User: The target is phosphopantetheine adenylyltransferase: MAIAIYPGSFDPITNGHIDVLDRASKIFERVIVVVLANTSKNCLFSMEDRLEMIEEAVKSYPNVAIDSYRGLTAHYAEQHGANLLIRGLRAVSDFDAELRIALTNKKLNPSLETIFLMTSPEYLFLSSSTVKEIASMGGCTGGMVPVAIEERLRIKYQREE

The starting minibinder is: MTPKELVDFLRELARKFGLPHLGAEAQEIQTAVENGLISDEQAEKIAKQVRKVAESLEKRRKQ

Predicted starting complex, target first:
């Protein structure tokens, strides 16, 4: 079985991400969730907070590890002997952008293959940006993120006053 | 709720409460609906979650 990486900002991790990860964990011998450090100034949560939230969310998956990385995902995969990169697809219009990313990664690391896992339909509207938008307005995020993250979102938006 | 009704619901919610990210997701879902990719059952699962959002935002407005 192969080692796969699942990269992203995860700010925060959502039930949509977990849906993809759950299915990936059943396909691949080992999955590494890789939190990218490239754009932290626009993130709601610090790198440390994001890693903590992911660790709690994935504790029940014995074949899932967590790491952080600053740099190109294709190079991370080479350094860790991972030949598979997992991406979630939510909608048809995502495909053109994801294809460009996959082709770029293949050029940088010819041994790397990109695997697309389709998001379950109930999560098609769900992104970290949409979750944060709803939470910032005081809306319910139940069913969108793990319960512990609902609380972190509530504290984050209340404490910024 | 049908897939088309779901798109209309999402758009109206985004407009009513000023939720541009949700509005962008409604557009993505409309594309999926136009391509026949969302069943009535799937649309109802999404609608169930979004109704909770709508209810919570309505309560917030009335406070």
């Amino acid at each position: 079985m192969a080692i796969a990486i699942y990269p992203g900002s995860f700010d925060p991790i959502t039930n949509g991400h977990i849906d993809v990860l759950d299915r990936a964990s059943k396909i691949f011998e080992r999955v590494i969730v890789v939190v990218l450090a490239n754009t932290s100034k626009n993130c709601l949560f610090s790198m440390e907070d994001r890693l903590e939230m992911i660790e709690e969310a994935v504790k029940s998956y014995p074949n899932v590890a967590i790491d952080s990385y600053r740099g190109l995902t294709a190079h991370y995969a080479e350094q860790h002997g991972a030949n598979l990169l997992i991406r979630g697809l939510r909608a048809v219009s995502d495909f053109d952008a994801e294809l460009r990313i996959a082709l770029t990664n293949k050029k940088l690391n010819p041994s790397l293959e990109t695997i697309f896992l389709m998001t379950s339909p109930e999560y098609l509207f769900l992104s970290s940006s949409t979750v944060k938008e709803i939470a910032s307005m005081g809306g319910c995020t139940g069913g969108m993120v793990p319960v512990a993250i609902e609380e972190r979102l509530r504290i984050k938006y209340q404490r910024e006053e | 709720m049908t897939p088309k009704e779901l798109v209309d619901f999402l758009r109206e919610l985004a407009r009513k409460f000023g939720l541009p990210h949700l509005g962008a997701e409604a557009q993505e879902i409309q594309t999926a609906v136009e391509n026949g990719l969302i069943s009535d059952e799937q649309a109802e699962k999404i609608a169930k979650q979004v109704r909770k959002v709508a209810e919570s935002l309505e309560k917030r407005r009335k406070q």

Where do they meet?

Expert: The binder's second and third helices cover the target's Leu124–Phe125 loop, the helix carrying Thr130 and Glu133, and the loop around Cys140, with the target's Arg90 to one side. All structures and outcomes here are computed predictions, not measurements.

User: In the binder, how do glutamate in place of both Leu22 and Gln42, and glycine in place of Val53, affect recognition?

Expert: Predicted recognition suffers badly, and no reliable pose emerges. These residues originally touch the target's Thr130 and Glu133, Pro121, and Ile134, respectively. Charge near Glu133 or lost packing could be responsible, but the mutations can't be separated.

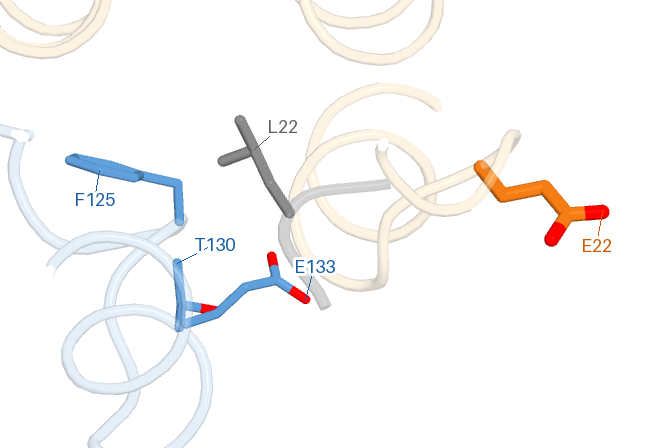
Glutamate in place of Leu22 near Phe125, Thr130 and Glu133, with the old side chain gray, the new orange and the target blue. These views use one predicted model apiece and draw its polar contacts as dashes; the text counts only contacts that most of the models share.

User: Is phenylalanine in place of Ser56 favourable?

Expert: No, it is predicted to be very unfavourable, leaving the binder's placement uncertain. Serine sits against the target's Gly139 and Cys140 and hydrogen-bonds to the Cys140 backbone. A ring can't make that bond and probably lacks room.

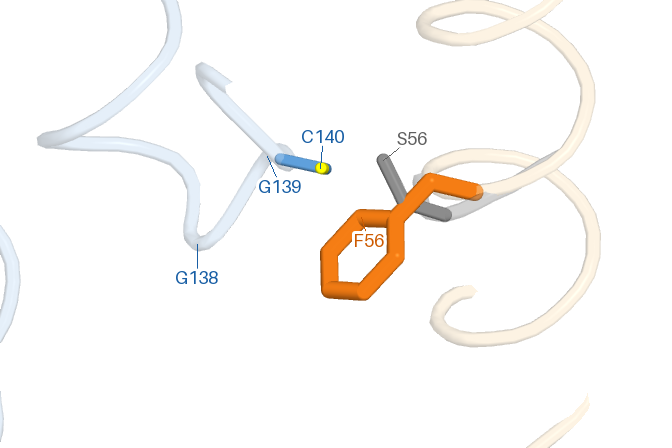
Phenylalanine in place of Ser56, beside the target's Gly138, Gly139 and Cys140.

User: Would lysine in place of Ile38 hurt the binder's grip?

Expert: Yes, predicted binding weakens sharply. This loop isoleucine rests on the target's Leu124, whereas lysine finds no lasting partner, although the binder's Ile46 now reaches Leu124. Charge may suit that greasy spot poorly.

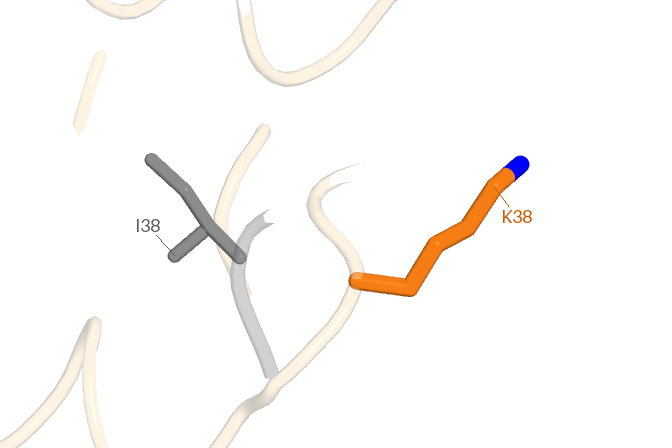
Lysine in place of the binder's Ile38.

User: How does recognition fare with tyrosine in place of Pro20, alanine in place of Ser56 and lysine in place of Arg60?

Expert: Far worse in the predictions. Position 20 gains a backbone hydrogen bond to the target's Glu133, but alanine loses Cys140 and lysine only grazes Gly138. The missing serine hydroxyl is a plausible, unproven cause.

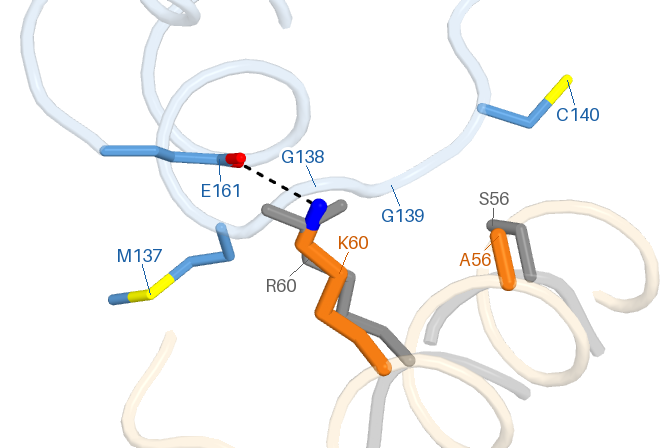
Alanine in place of Ser56 and lysine in place of Arg60, near the target's Met137 to Cys140.

User: Is lysine in place of both Leu22 and Ile46, with methionine in place of Ile38, favourable?

Expert: No, the prediction is much worse, with no dependable pose. Ile46 normally lies against the target's Pro121, Glu122 and Phe125. Putting charges at two hydrophobic contacts is probably costly.

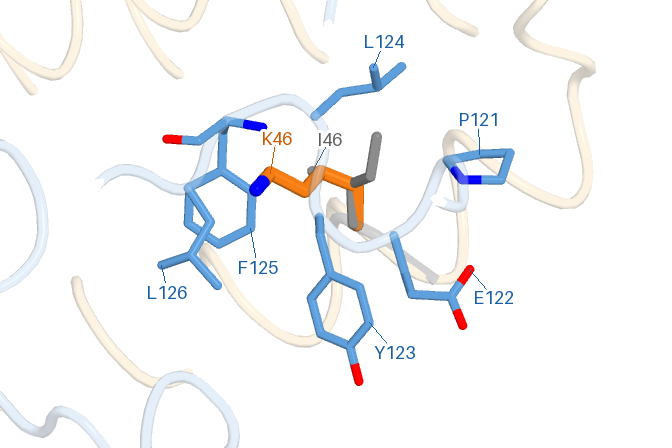
Lysine in place of Ile46, near the target's Pro121 to Leu126.

User: Would isoleucine in place of Gln49 weaken the grip?

Expert: No, it is predicted to improve it, and this becomes the working design. Glutamine touches only the target's Phe125, while isoleucine also reaches Gly143 and Met144. A branched hydrocarbon seems to fill this nonpolar patch better than an amide.

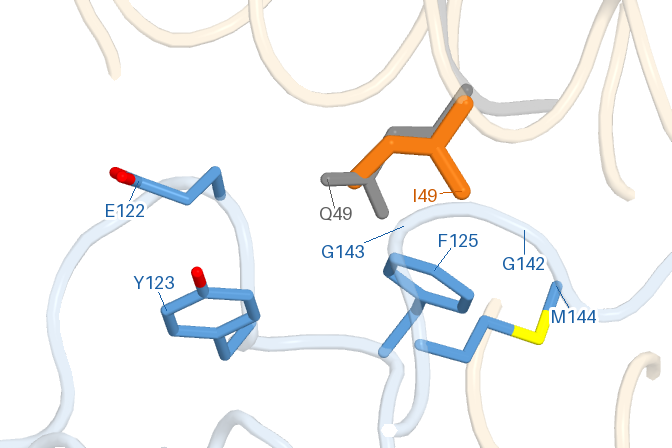
Isoleucine in place of Gln49, among the target's Phe125, Gly143 and Met144.

User: What does lysine in place of Arg60 do to recognition on its own?

Expert: Predicted recognition is essentially unchanged, so arginine stays. In the working design it touches the target's Gly138, hydrogen-bonds to the Met137 backbone and forms a salt bridge with Glu161. Lysine keeps only Gly138, suggesting those polar links add little.

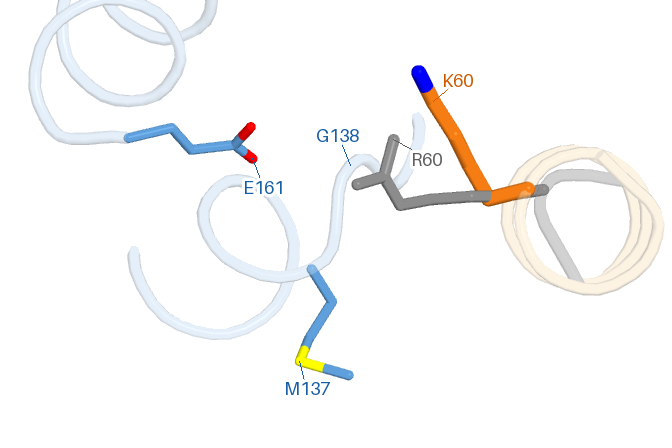
Lysine in place of Arg60, near the target's Met137, Gly138 and Glu161.

User: Is tryptophan in place of Arg60 favourable?

Expert: No, it is predicted to be unfavourable. Tryptophan loses the polar links too, and merely brushes the target's Met137 and Gly138. A flexible, positive side chain apparently fits here better than a rigid ring.

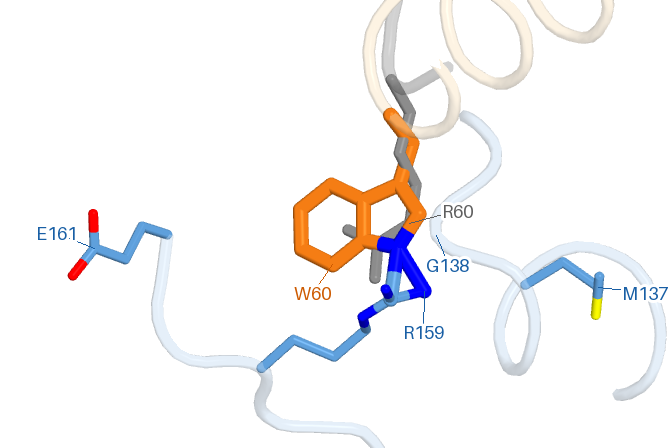
Tryptophan in place of Arg60, near the target's Met137, Gly138 and Glu161.

User: Would proline in place of Glu25, threonine in place of Glu28 and leucine in place of Lys52 hurt the grip?

Expert: Yes, severely, according to the prediction, and no convincing pose remains. Glu25 forms a salt bridge with the target's Arg90 and hydrogen-bonds to Ser127 and Thr130. Proline can do neither and may distort the second helix, though the other mutations could contribute.

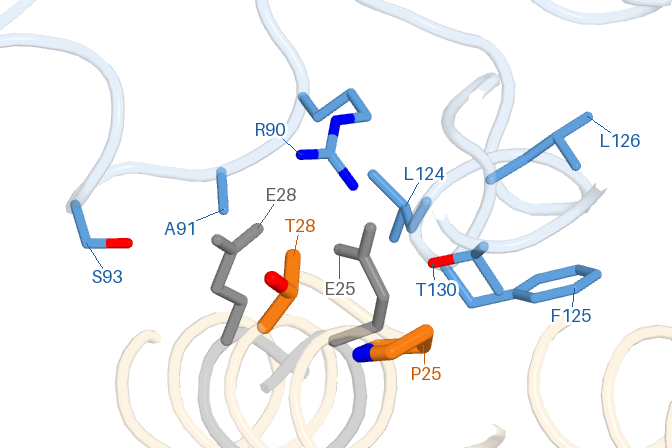
Proline in place of Glu25 and threonine in place of Glu28, near the target's Arg90, Ser93 and Thr130.

User: How is recognition with asparagine in place of His21, phenylalanine in place of Leu22 and proline in place of Val53?

Expert: Much poorer in the model. Asparagine adds a hydrogen bond to the target's Glu133, phenylalanine trades Thr130 for Phe125 and Ile134, and proline reaches Cys140 and Met144. Yet the binder's Glu25 loses Ser127 and Ile49 loses Met144, so the new contacts may displace better ones.

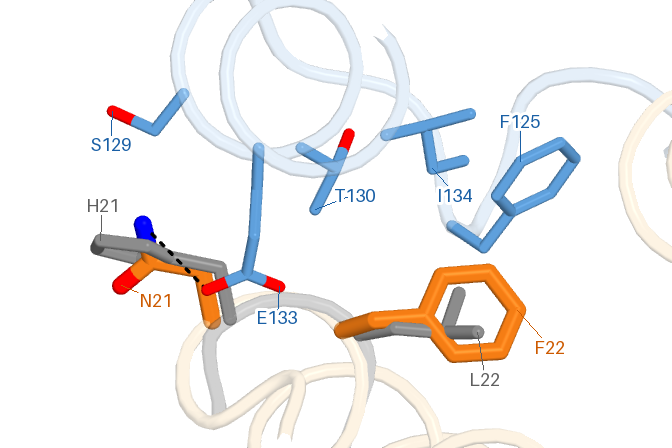
Asparagine in place of His21 and phenylalanine in place of Leu22, near the target's Phe125, Glu133 and Ile134.

User: Is threonine in place of Ile29 favourable?

Expert: It is predicted to be neutral, and isn't kept. Isoleucine rests against the target's Phe125, while the smaller, more polar threonine hardly reaches it. That contact seems dispensable.

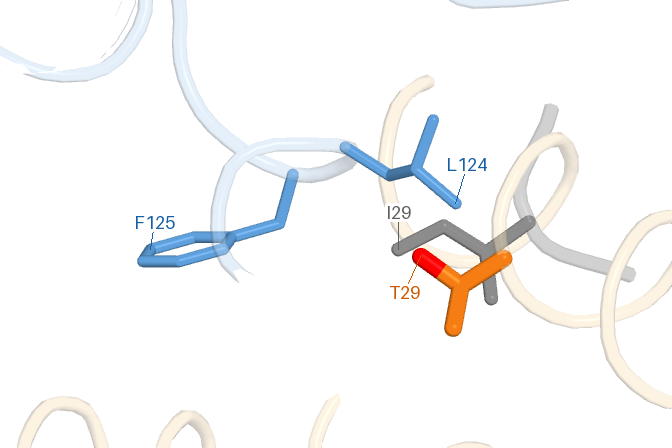
Threonine in place of Ile29, beside the target's Leu124 and Phe125.

User: Would valine in place of Lys45, phenylalanine in place of Ile49 and leucine in place of Ser56 loosen the grip?

Expert: Yes, predicted binding falls steeply, with no trustworthy pose. Lys45 ordinarily meets the target's Glu122. Larger side chains at 49 and 56 may crowd the target's Gly143 and Cys140, but no single cause is isolated.

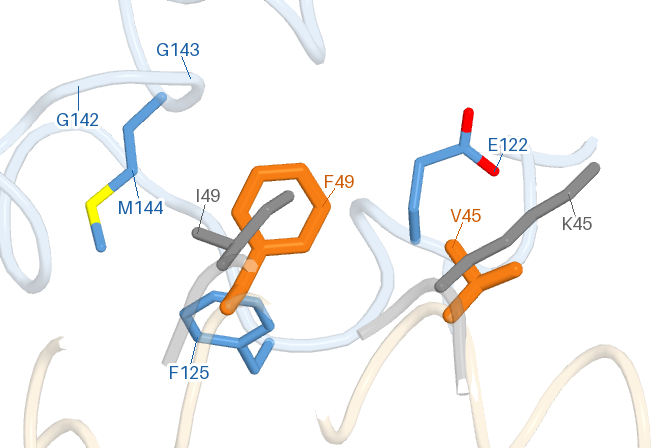
Phenylalanine in place of Ile49 and valine in place of Lys45, near the target's Glu122, Phe125 and Met144.

User: What happens to recognition with phenylalanine in place of Leu19, aspartate in place of Glu25 and histidine in place of Lys45?

Expert: It is predicted to suffer greatly. Phenylalanine adds the target's Ile134 and Met137, and histidine keeps Glu122. The shorter aspartate holds Arg90 and Thr130 but misses Ser127. These modest changes don't readily explain so large a drop.

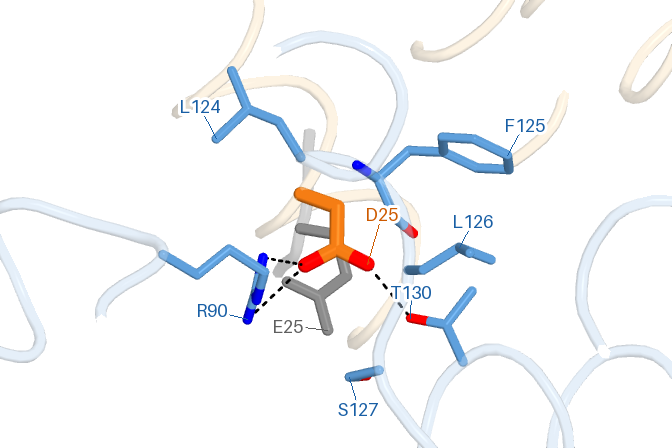
Aspartate in place of Glu25, near the target's Arg90, Ser127 and Thr130.

User: Is aspartate in place of both Leu22 and Glu28, with glutamine in place of Glu25, favourable?

Expert: No, it is computed to be highly unfavourable, and the pose is unresolved. Glutamine lacks the charge to pair with the target's Arg90, while the aspartates could be repelled by its Glu133 and Asp94.

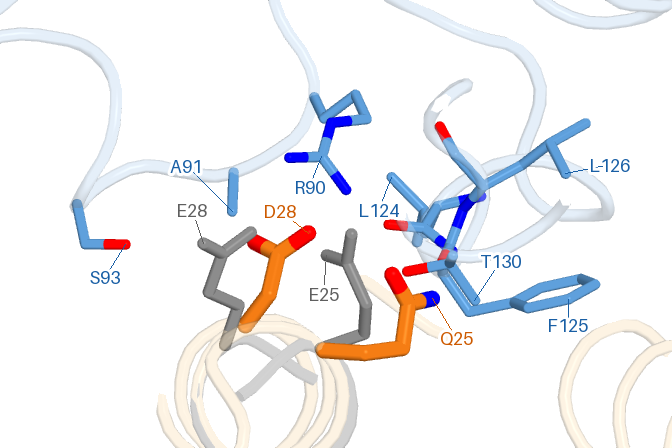
Glutamine in place of Glu25 and aspartate in place of Glu28, near the target's Arg90, Ser93 and Thr130.

User: Would arginine in place of His21, valine in place of Ile29 and proline in place of Lys52 hurt the grip?

Expert: No, predicted binding improves, making this variant the working design. Arginine loses the target's Thr130 but keeps Ser129 and the backbone hydrogen bond to Glu133. Valine adds Leu124, and proline settles against Cys140, which lysine only skims. Closer packing may outweigh proline's usual cost in a helix, but no mutation earns sole credit.

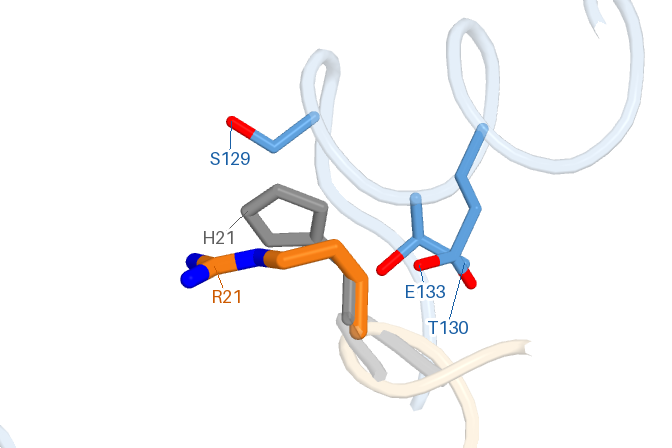
Arginine in place of His21, beside the target's Ser129, Thr130 and Glu133.

User: How do leucine in place of Arg21, valine in place of Glu25 and threonine in place of Ala32 affect recognition?

Expert: Predicted recognition suffers. Leucine preserves arginine's contacts and threonine presses closer to the target's Leu124. Valine keeps only Phe125, giving up Arg90, Ser127 and Thr130, which is the likeliest cost.

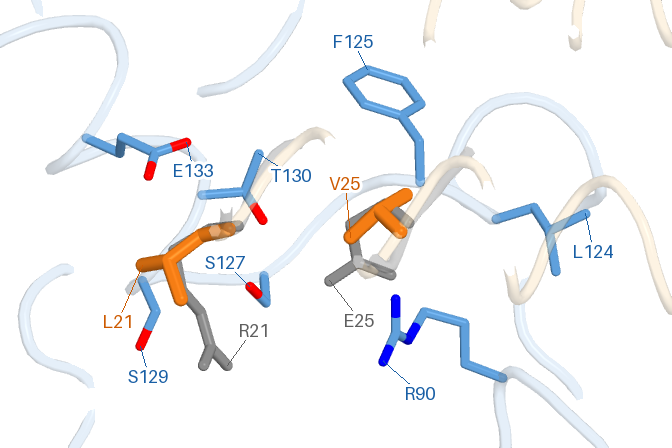
Valine in place of Glu25 and leucine in place of Arg21, near the target's Arg90, Ser127 and Glu133.

User: Which design comes out best?

Expert: The one carrying Arg21, Val29, Ile49 and Pro52, predicted to bind far better than the start, with a confident interface: MTPKELVDFLRELARKFGLPRLGAEAQEVQTAVENGLISDEQAEKIAKIVRPVAESLEKRRKQ

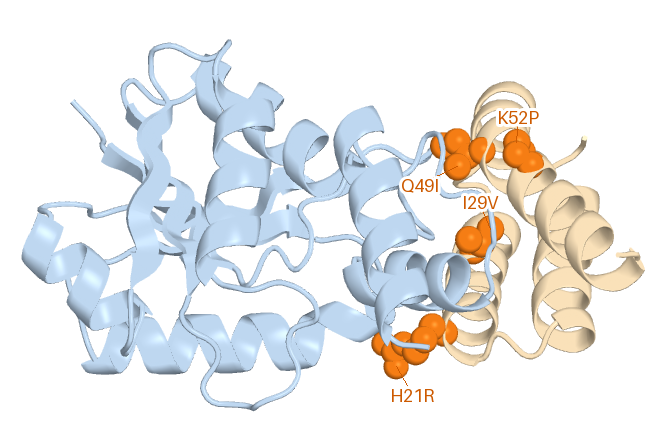
The final complex, with the target pale blue, the binder pale orange and the changed side chains as orange spheres.

User: What does this target want from a binder?

Expert: The predictions favor hydrophobic side chains around the target's Phe125, from binder positions 46, 50 and especially 49, where isoleucine also reaches Met144. They favor small, hydrogen-bonding Ser56 against Cys140, and Ile38 over lysine. On evidence from combined mutations, they also favor Glu25 facing Arg90, Ser127 and Thr130, with Leu22 and Val53 against the target helix, whose Glu133 bonds to the binder backbone at 21 and 22.

Position 29 tolerates smaller side chains, and 60 accepts arginine or lysine. Avoid bulky rings at 56 and 60 and, more tentatively, charges at 22 and 46 or any replacement of Glu25.